Q: What surface does this nanobody cover on its target, tetratricopeptide repeat protein 12-like isoform X2 from Diaphorina citri?

Target sequence: MMYDFMRSVEIDAMRRFEERKARQDIADHFKANGNKAFQSGQYEAALVQYDKAIEQVRDSPVLYTNRALTLLHLQLYDPVLPDCDKALRLDEDNMKAHLYKARAMHNLGQREEAKEYIRELVEKYPTRRKLVENYTQAFEQE

Starting nanobody: QVQLQESGGGLVQAGGSLRLSCAASGSSIRDKIAGWYRQAPGKQREFVAISVTSLKHYAGSVKGRFTISRDNAKNTVYLQMNSLEPEDTAVYYCNVIQNGVHYWGQGTQVTVSA

Predicted starting complex, target first:
Amino acid sequence: MMYDFMRSVEIDAMRRFEERKARQDIADHFKANGNKAFQSGQYEAALVQYDKAIEQVRDSPVLYTNRALTLLHLQLYDPVLPDCDKALRLDEDNMKAHLYKARAMHNLGQREEAKEYIRELVEKYPTRRKLVENYTQAFEQE
Amino acid sequence: QVQLQESGGGLVQAGGSLRLSCAASGSSIRDKIAGWYRQAPGKQREFVAISVTSLKHYAGSVKGRFTISRDNAKNTVYLQMNSLEPEDTAVYYCNVIQNGVHYWGQGTQVTVSA
């Protein structure tokens, strides 16, 4: 039944498109709620919302860096690392992910490792040197 | 506000398993950050595991052996501990964050014998 097979493939492709769009719409809703909560200093609520967004969409570097920054505000440093690593797998040049990772390493007591990471970062992205140094200076007191 | 009570600790031989429970009362744990920490004698309290909605993260020393879970209907957080080692010996504490404040249980002793 060639006609039935081709119709089945078309129905399946349309179903997948609609499901992907629905997930993206849901993720956008949660991201917006997370942003509002974050801006209000409600970091626990923001974390829950970004987590719900990531449940729907797993390929957005911004969702992972938003969650990582929220975790940093909550002083929950251990889970920052895998979020930054995920963001970097999606976008290896993501400077927020690099800087949040170094900050988490520092606060976890991996201070020499964080210094080495920062040095390597400046070598790889020399045009970003001032950004990296300013951010590092800001968290060294932590 | 939220009150936490751990249970399920005890003495177990190396290689064995235990399941810890953390019953919460006074507030729901739904959509709250929950976790497990532990403190061995003479050491600082250390992170073991954390759960939010889909986020689960583990200390490197327990990854692959421990699993955090929750049952929102029972308002309870669990820690399944497999392949236990003597260095897992500690008091295990449940933690919930509510309104920026960390709440802790009184802890449950886990002792792993060689």
């Amino acid at each position: 039944m060639m006609y039935d097979f081709m119709r089945s493939v078309e129905i399946d492709a349309m179903r997948r498109f609609e499901e992907r769009k629905a997930r993206q719409d849901i993720a956008d809703h949660f991201k917006a709620n997370g942003n509002k909560a974050f801006q209000s200093g409600q970091y626990e609520a923001a974390l829950v919302q970004y987590d719900k967004a990531i449940e729907q969409v797993r390929d957005s570097p911004v969702l992972y860096t938003n969650r990582a920054l929220t975790l940093l505000h909550l002083q929950l440093y251990d889970p920052v690392l895998p979020d930054c690593d995920k963001a970097l797998r999606l976008d290896e040049d993501n400077m927020k992910a690099h800087l949040y990772k170094a900050r988490a390493m520092h606060n976890l007591g991996q201070r020499e490792e964080a210094k080495e990471y920062i040095r390597e970062l400046v070598e790889k992205y020399p045009t970003r040197r001032k950004l990296v140094e300013n951010y590092t200076q800001a968290f060294e007191q932590e | 506000q939220v009150q936490l009570q751990e249970s399920g600790g005890g003495l177990v031989q190396a290689g064995g398993s235990l399941r810890l429970s953390c019953a919460a009362s006074g507030s729901s744990i739904r959509d709250k950050i929950a976790g497990w920490y532990r403190q061995a004698p003479g050491k600082q309290r250390e992170f073991v595991a954390i759960s939010v909605t889909s986020l689960k993260h583990y200390a490197g020393s327990v990854k692959g052996r421990f699993t955090i879970s929750r049952d929102n209907a029972k308002n309870t957080v669990y820690l399944q501990m497999n392949s236990l080692e003597p260095e897992d010996t500690a008091v295990y504490y449940c933690n919930v964050i509510q309104n920026g404040v960390h709440y802790w249980g009184q802890g449950t002793q886990v002792t792993v014998s060689a």

A: A mostly helical patch, where hydrophobic Leu47, Val48, Leu76 and Pro79 lie among charged Glu44, Asp51, Lys52, Glu55, Arg67 and Asp78. Every structure and outcome here is a computed prediction, with no laboratory measurement behind it. Numbering is sequential along each chain, without an antibody scheme. Each mutant is compared with the parent, the best design so far.

Q: The first mutant combines Asp31Glu in CDR1 with His57Asn in CDR2. Asp31 touches the target's Val48 and forms a salt bridge with its Lys52. His57 rests against target Asp78, Pro79 and Pro82, hydrogen bonding to the Asp78 backbone. What happens?

A: Predicted binding is greatly improved, and this becomes the parent. Glu31 keeps the same partners, while Asn57 retains only Pro79. Binder Asn99 gains a backbone hydrogen bond to target Glu44, which binder Ile33 stops touching. The longer glutamate may reach Lys52 more comfortably, but neither mutation can be credited alone.

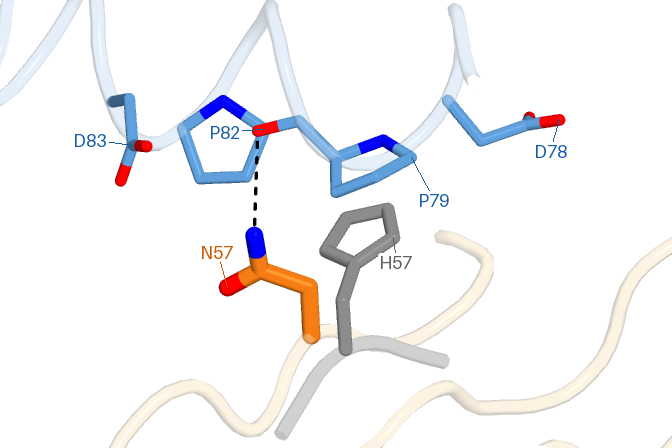
His57Asn, with the old side chain gray, the new one orange, and target Asp78, Pro79, Pro82 and Asp83 blue. Here and below, any dashes link polar atoms that lie close in one sampled model; the text goes by what most predictions agree on, which may be fewer bonds.

Q: What about Ser54Tyr in CDR2? The serine hydrogen bonds with target Asp51 and Glu55 and lies against the latter.

A: The modelled interface improves, so Tyr54 is carried forward. It keeps a backbone hydrogen bond to Asp51 and lies across Asp51, Lys52 and Glu55. Binder Thr53 now touches target Lys52, and binder Ile33 regains target Glu44. Some hydrogen bonding from Ser54 and Thr53 is lost, but the ring's broader coverage of the helix probably outweighs that.

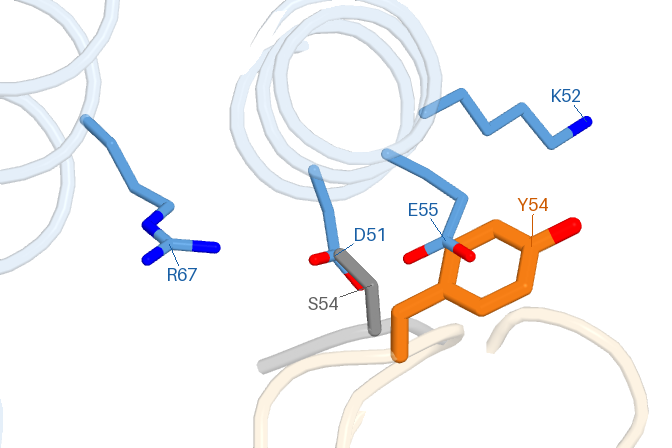
Ser54Tyr beside target Asp51, Lys52, Glu55 and Arg67.

Q: In CDR3, Ile97 contacts the target's Glu44 and Leu76. How does Ile97Val fare?

A: Predicted binding is essentially unchanged, and the parent stays. The shorter valine keeps Glu44 but misses Leu76, suggesting that this contact contributes little.

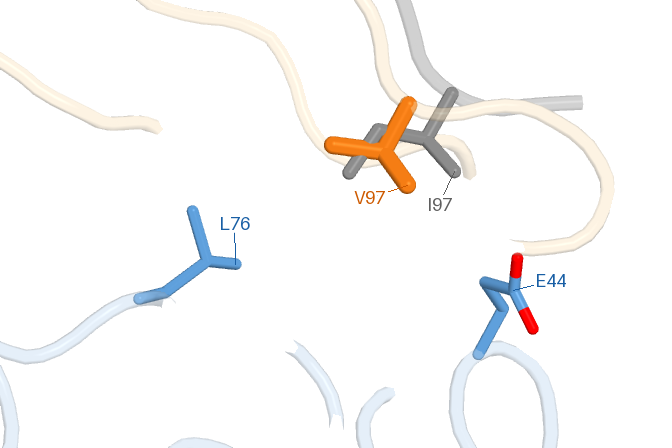
Ile97Val with target Glu44 and Leu76.

Q: Suppose Glu31Asp comes with Tyr54Thr. Glu31 meets target Val48 and Lys52, and Tyr54 covers target Asp51, Lys52 and Glu55.

A: Predicted affinity is much lower. Asp31 keeps the salt bridge, and binder Thr53 and Thr54 each add a hydrogen bond to Asp51, but position 54 no longer packs against Asp51 or Lys52. Losing the ring is a plausible cause, though the shorter acid may contribute.

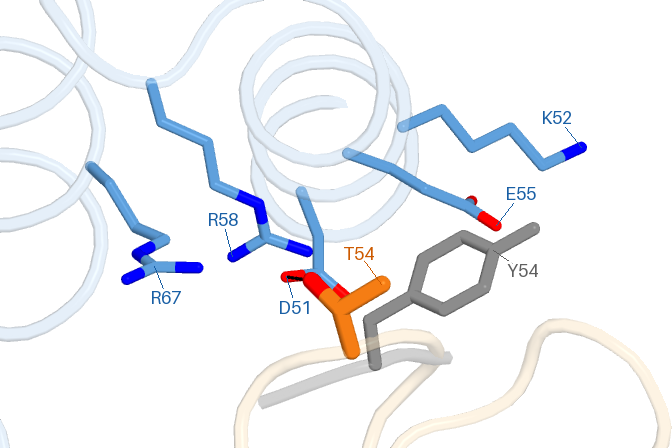
Tyr54Thr amid target Asp51, Lys52, Glu55, Arg58 and Arg67.

Q: And Tyr54Asn with Leu55Asp? Both original residues make backbone hydrogen bonds to target Asp51, and Leu55 leans on target Arg67.

A: This is a far poorer predicted binder. Its placement is too uncertain for contacts to be described. Removing two large side chains and putting a negative charge near Asp51 could both matter.

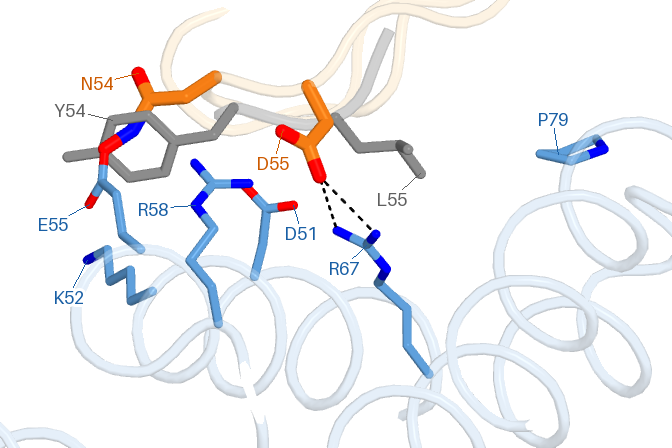
Tyr54Asn and Leu55Asp with target Asp51, Lys52, Glu55, Arg58, Arg67 and Pro79.

Q: Thr53, also in CDR2, hydrogen bonds through its backbone to target Asp51 and touches target Lys52. What does Thr53Arg do?

A: The modelled interface deteriorates sharply. Arg53 still touches Lys52, but the backbone bond is gone and two positive charges sit close together. Repulsion is a likely contributor.

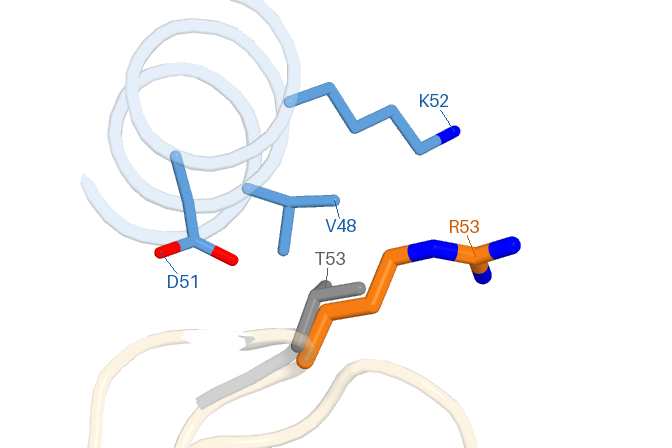
Thr53Arg near target Val48, Asp51 and Lys52.

Q: How about Thr53Lys, replacing the same threonine beside target Asp51 and Lys52?

A: It is predicted to be harmful, though less so than arginine. Lys53 preserves both the backbone bond and the Lys52 contact, so the contacts offer no clear explanation. A long, positive side chain may be unwelcome beside the target's lysine.

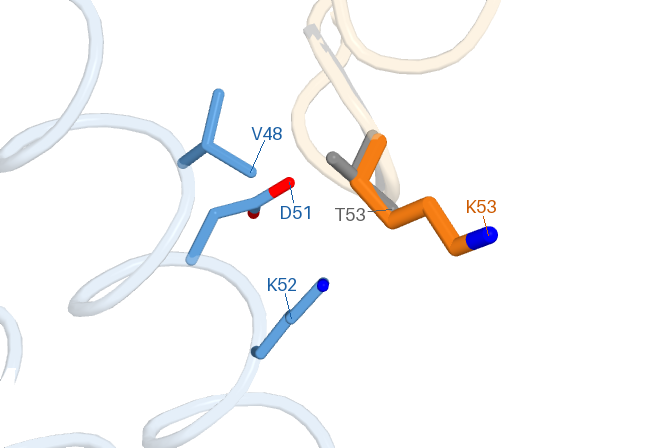
Thr53Lys near target Val48, Asp51 and Lys52.

Q: Returning to Ile97 and its contacts with target Glu44 and Leu76, what comes of Ile97Leu?

A: Predicted affinity is higher, and Leu97 joins the parent. It touches only Glu44, as valine does, and binder Ile33 loses its own contact with that residue. These changes don't account for the gain, although leucine's different branching might fit better.

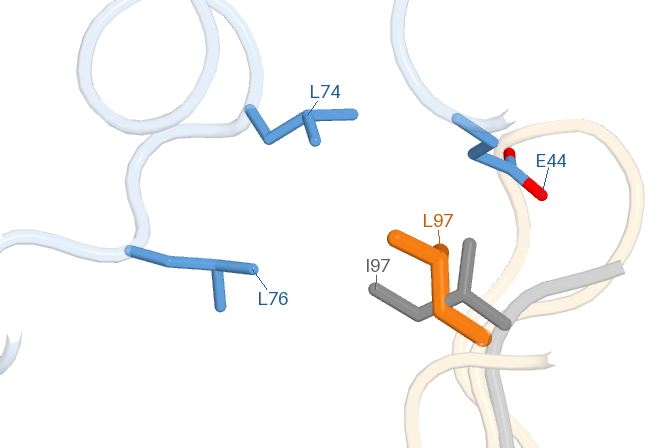
Ile97Leu with target Glu44, Leu74 and Leu76.

Q: Take Ile50Val with Leu55Phe, both in CDR2. Ile50 rests on target Leu76, while Leu55 meets target Asp51 and Arg67.

A: Predicted binding is reduced. Phe55 keeps those partners and adds target Leu71 and Pro79, Val50 trades Leu76 for Pro79, and binder Val52 loses contact with Asp51. The lost hydrophobic pairing with Leu76 or the bulkier ring could be responsible, but this mutant cannot separate them.

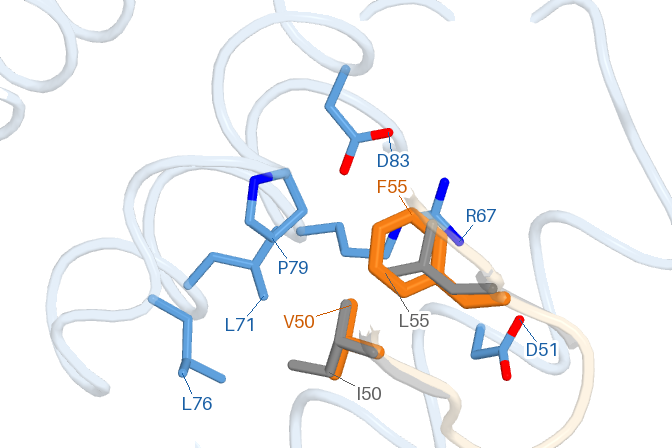
Leu55Phe and Ile50Val with target Asp51, Arg67, Leu71, Leu76, Pro79 and Asp83.

Q: What does Thr53Lys do in the Leu97 parent, where the threonine's only contact is its backbone bond to target Asp51?

A: Again, the mutant is a poorer predicted binder. Lys53 keeps that bond and comes up against target Lys52, consistent with a positive side chain being poorly suited here.

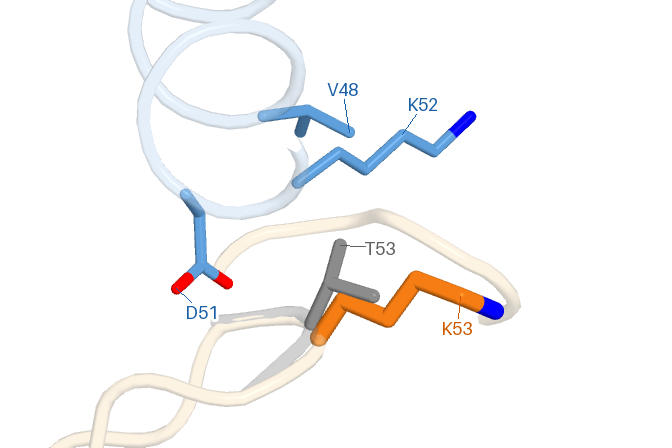
Thr53Lys in the Leu97 parent, with target Val48, Asp51 and Lys52.

Q: Consider Thr53Gly with Gln98Leu. Thr53 has that bond to target Asp51, and Gln98 in CDR3 only grazes target Glu44.

A: The pair is predicted to be very harmful. Leu98 stays just as peripheral, whereas Gly53 loses the hydrogen bond and hardly reaches Asp51. Binder Val52 also loses its Asp51 contact. Glycine's flexibility may loosen this stretch of CDR2.

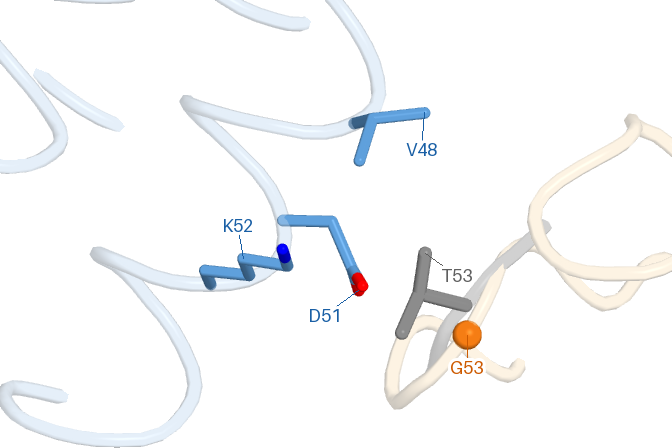
Thr53Gly with target Val48, Asp51 and Lys52.

Q: What follows from Tyr54Val with Leu97Tyr? Tyr54 spans target Asp51, Lys52 and Glu55, and Leu97 touches target Glu44.

A: Predicted affinity is far lower. Val54 loses Lys52. Tyr97 keeps Glu44 and reaches target Leu74, hydrogen bonding to its backbone. Binder Thr53 adds a hydrogen bond to Asp51 and binder Asn57 gains target Pro82, but binder Ile50 leaves target Leu76. Reduced coverage at 54, extra bulk at 97, or both may be to blame.

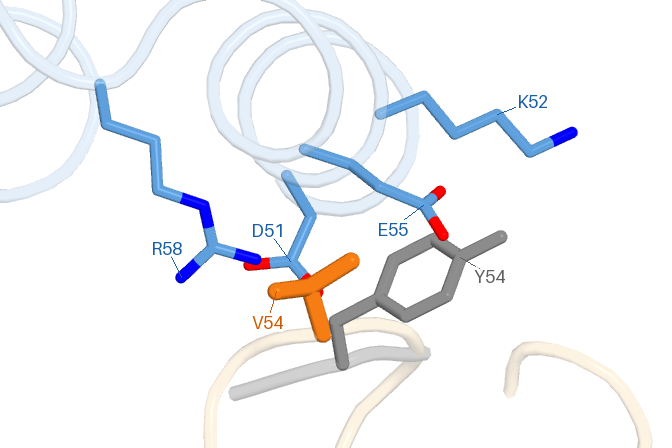
Tyr54Val with target Asp51, Lys52, Glu55 and Arg58.

Q: And Gln98Leu alone, at that marginal contact with target Glu44?

A: It is predicted to be harmless, with no real gain, so the parent keeps Gln98. Leucine also just brushes Glu44, and binder Val52 again loses target Asp51, evidently at little cost. This points to Thr53Gly as the main problem in the earlier pair.

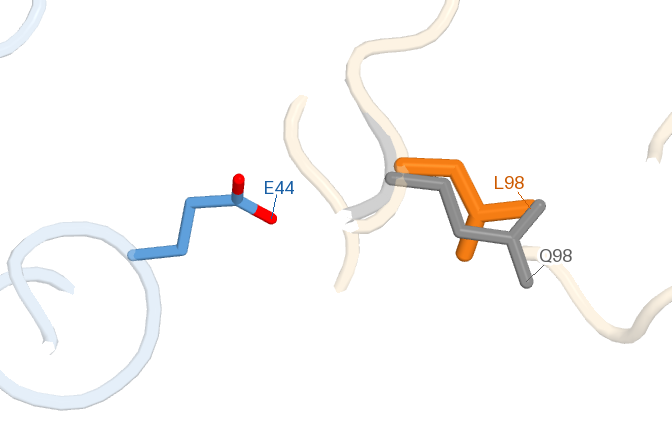
Gln98Leu beside target Glu44.

Q: How does Tyr54Lys fare, replacing the ring that lies over target Asp51, Lys52 and Glu55?

A: Predicted binding is greatly reduced. Lys54 keeps the backbone bond to Asp51 but packs only against Glu55, forming no salt bridge with either acid. Binder Thr53 adds a hydrogen bond to Asp51. A flexible, charged chain seems unable to replace the ring's broad surface.

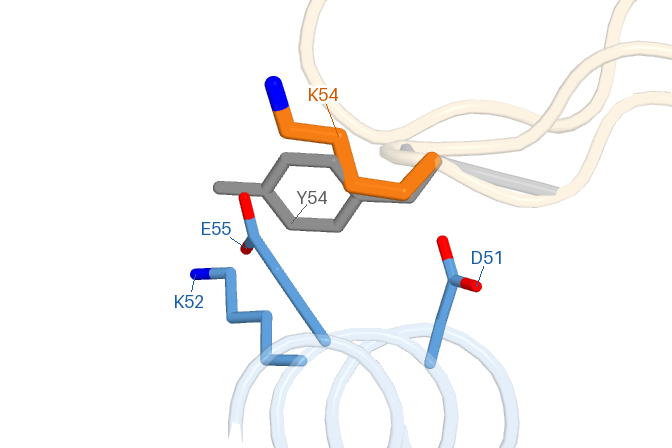
Tyr54Lys with target Asp51, Lys52 and Glu55.

Q: What about Tyr54Thr by itself, starting from those same tyrosine contacts?

A: The modelled interface deteriorates. Binder Thr53 and Thr54 each gain a hydrogen bond to target Asp51, but Thr54 packs only against target Glu55, and binder Val52 loses Asp51. Coverage again appears to matter more than added hydrogen bonds. The drop is smaller than with Glu31Asp included, hinting that Glu31 helps, although the two parents differ at position 97.

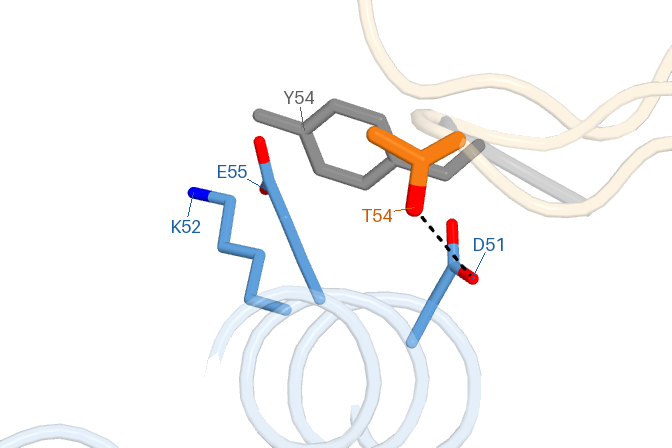
Tyr54Thr alone, with target Asp51, Lys52 and Glu55.

Q: Which design is best overall?

A: The one carrying Asp31Glu, Ser54Tyr, His57Asn and Ile97Leu. It is a far better predicted binder than the start, with a confidently modelled interface.

Final nanobody: QVQLQESGGGLVQAGGSLRLSCAASGSSIREKIAGWYRQAPGKQREFVAISVTYLKNYAGSVKGRFTISRDNAKNTVYLQMNSLEPEDTAVYYCNVLQNGVHYWGQGTQVTVSA

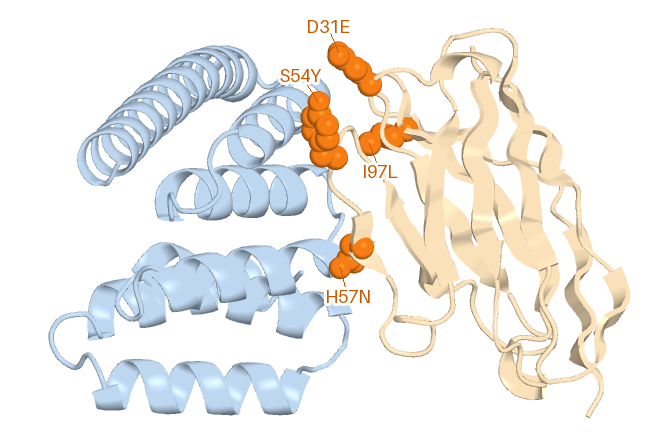
The final complex, with the target pale blue, the binder pale orange and the side chains that differ from the start as orange spheres.

Q: What does this target want from a binder?

A: The predictions favor a CDR2 whose backbone at 53 to 55 hydrogen bonds to target Asp51, with a compact, uncharged threonine at 53 and a tyrosine at 54 covering target Asp51, Lys52 and Glu55. In CDR3 they prefer leucine at 97 beside target Glu44, which also bonds to the backbone of binder Asn99 and Gly100. Position 98 accepts glutamine or leucine.

Glu31, paired with target Lys52, and Asn57, against target Pro79, are favored together. Hydrophobic binder residues Ile33, Ile50 and Val52 cover the target's Leu47, Val48 and Leu76, while binder Leu55 meets target Arg67 and framework Phe47 meets target Asp78, though none of these is tested alone.

The predictions argue against arginine, lysine and probably glycine at 53, and against trading the ring at 54 for a small or positive side chain, even when extra hydrogen bonds result.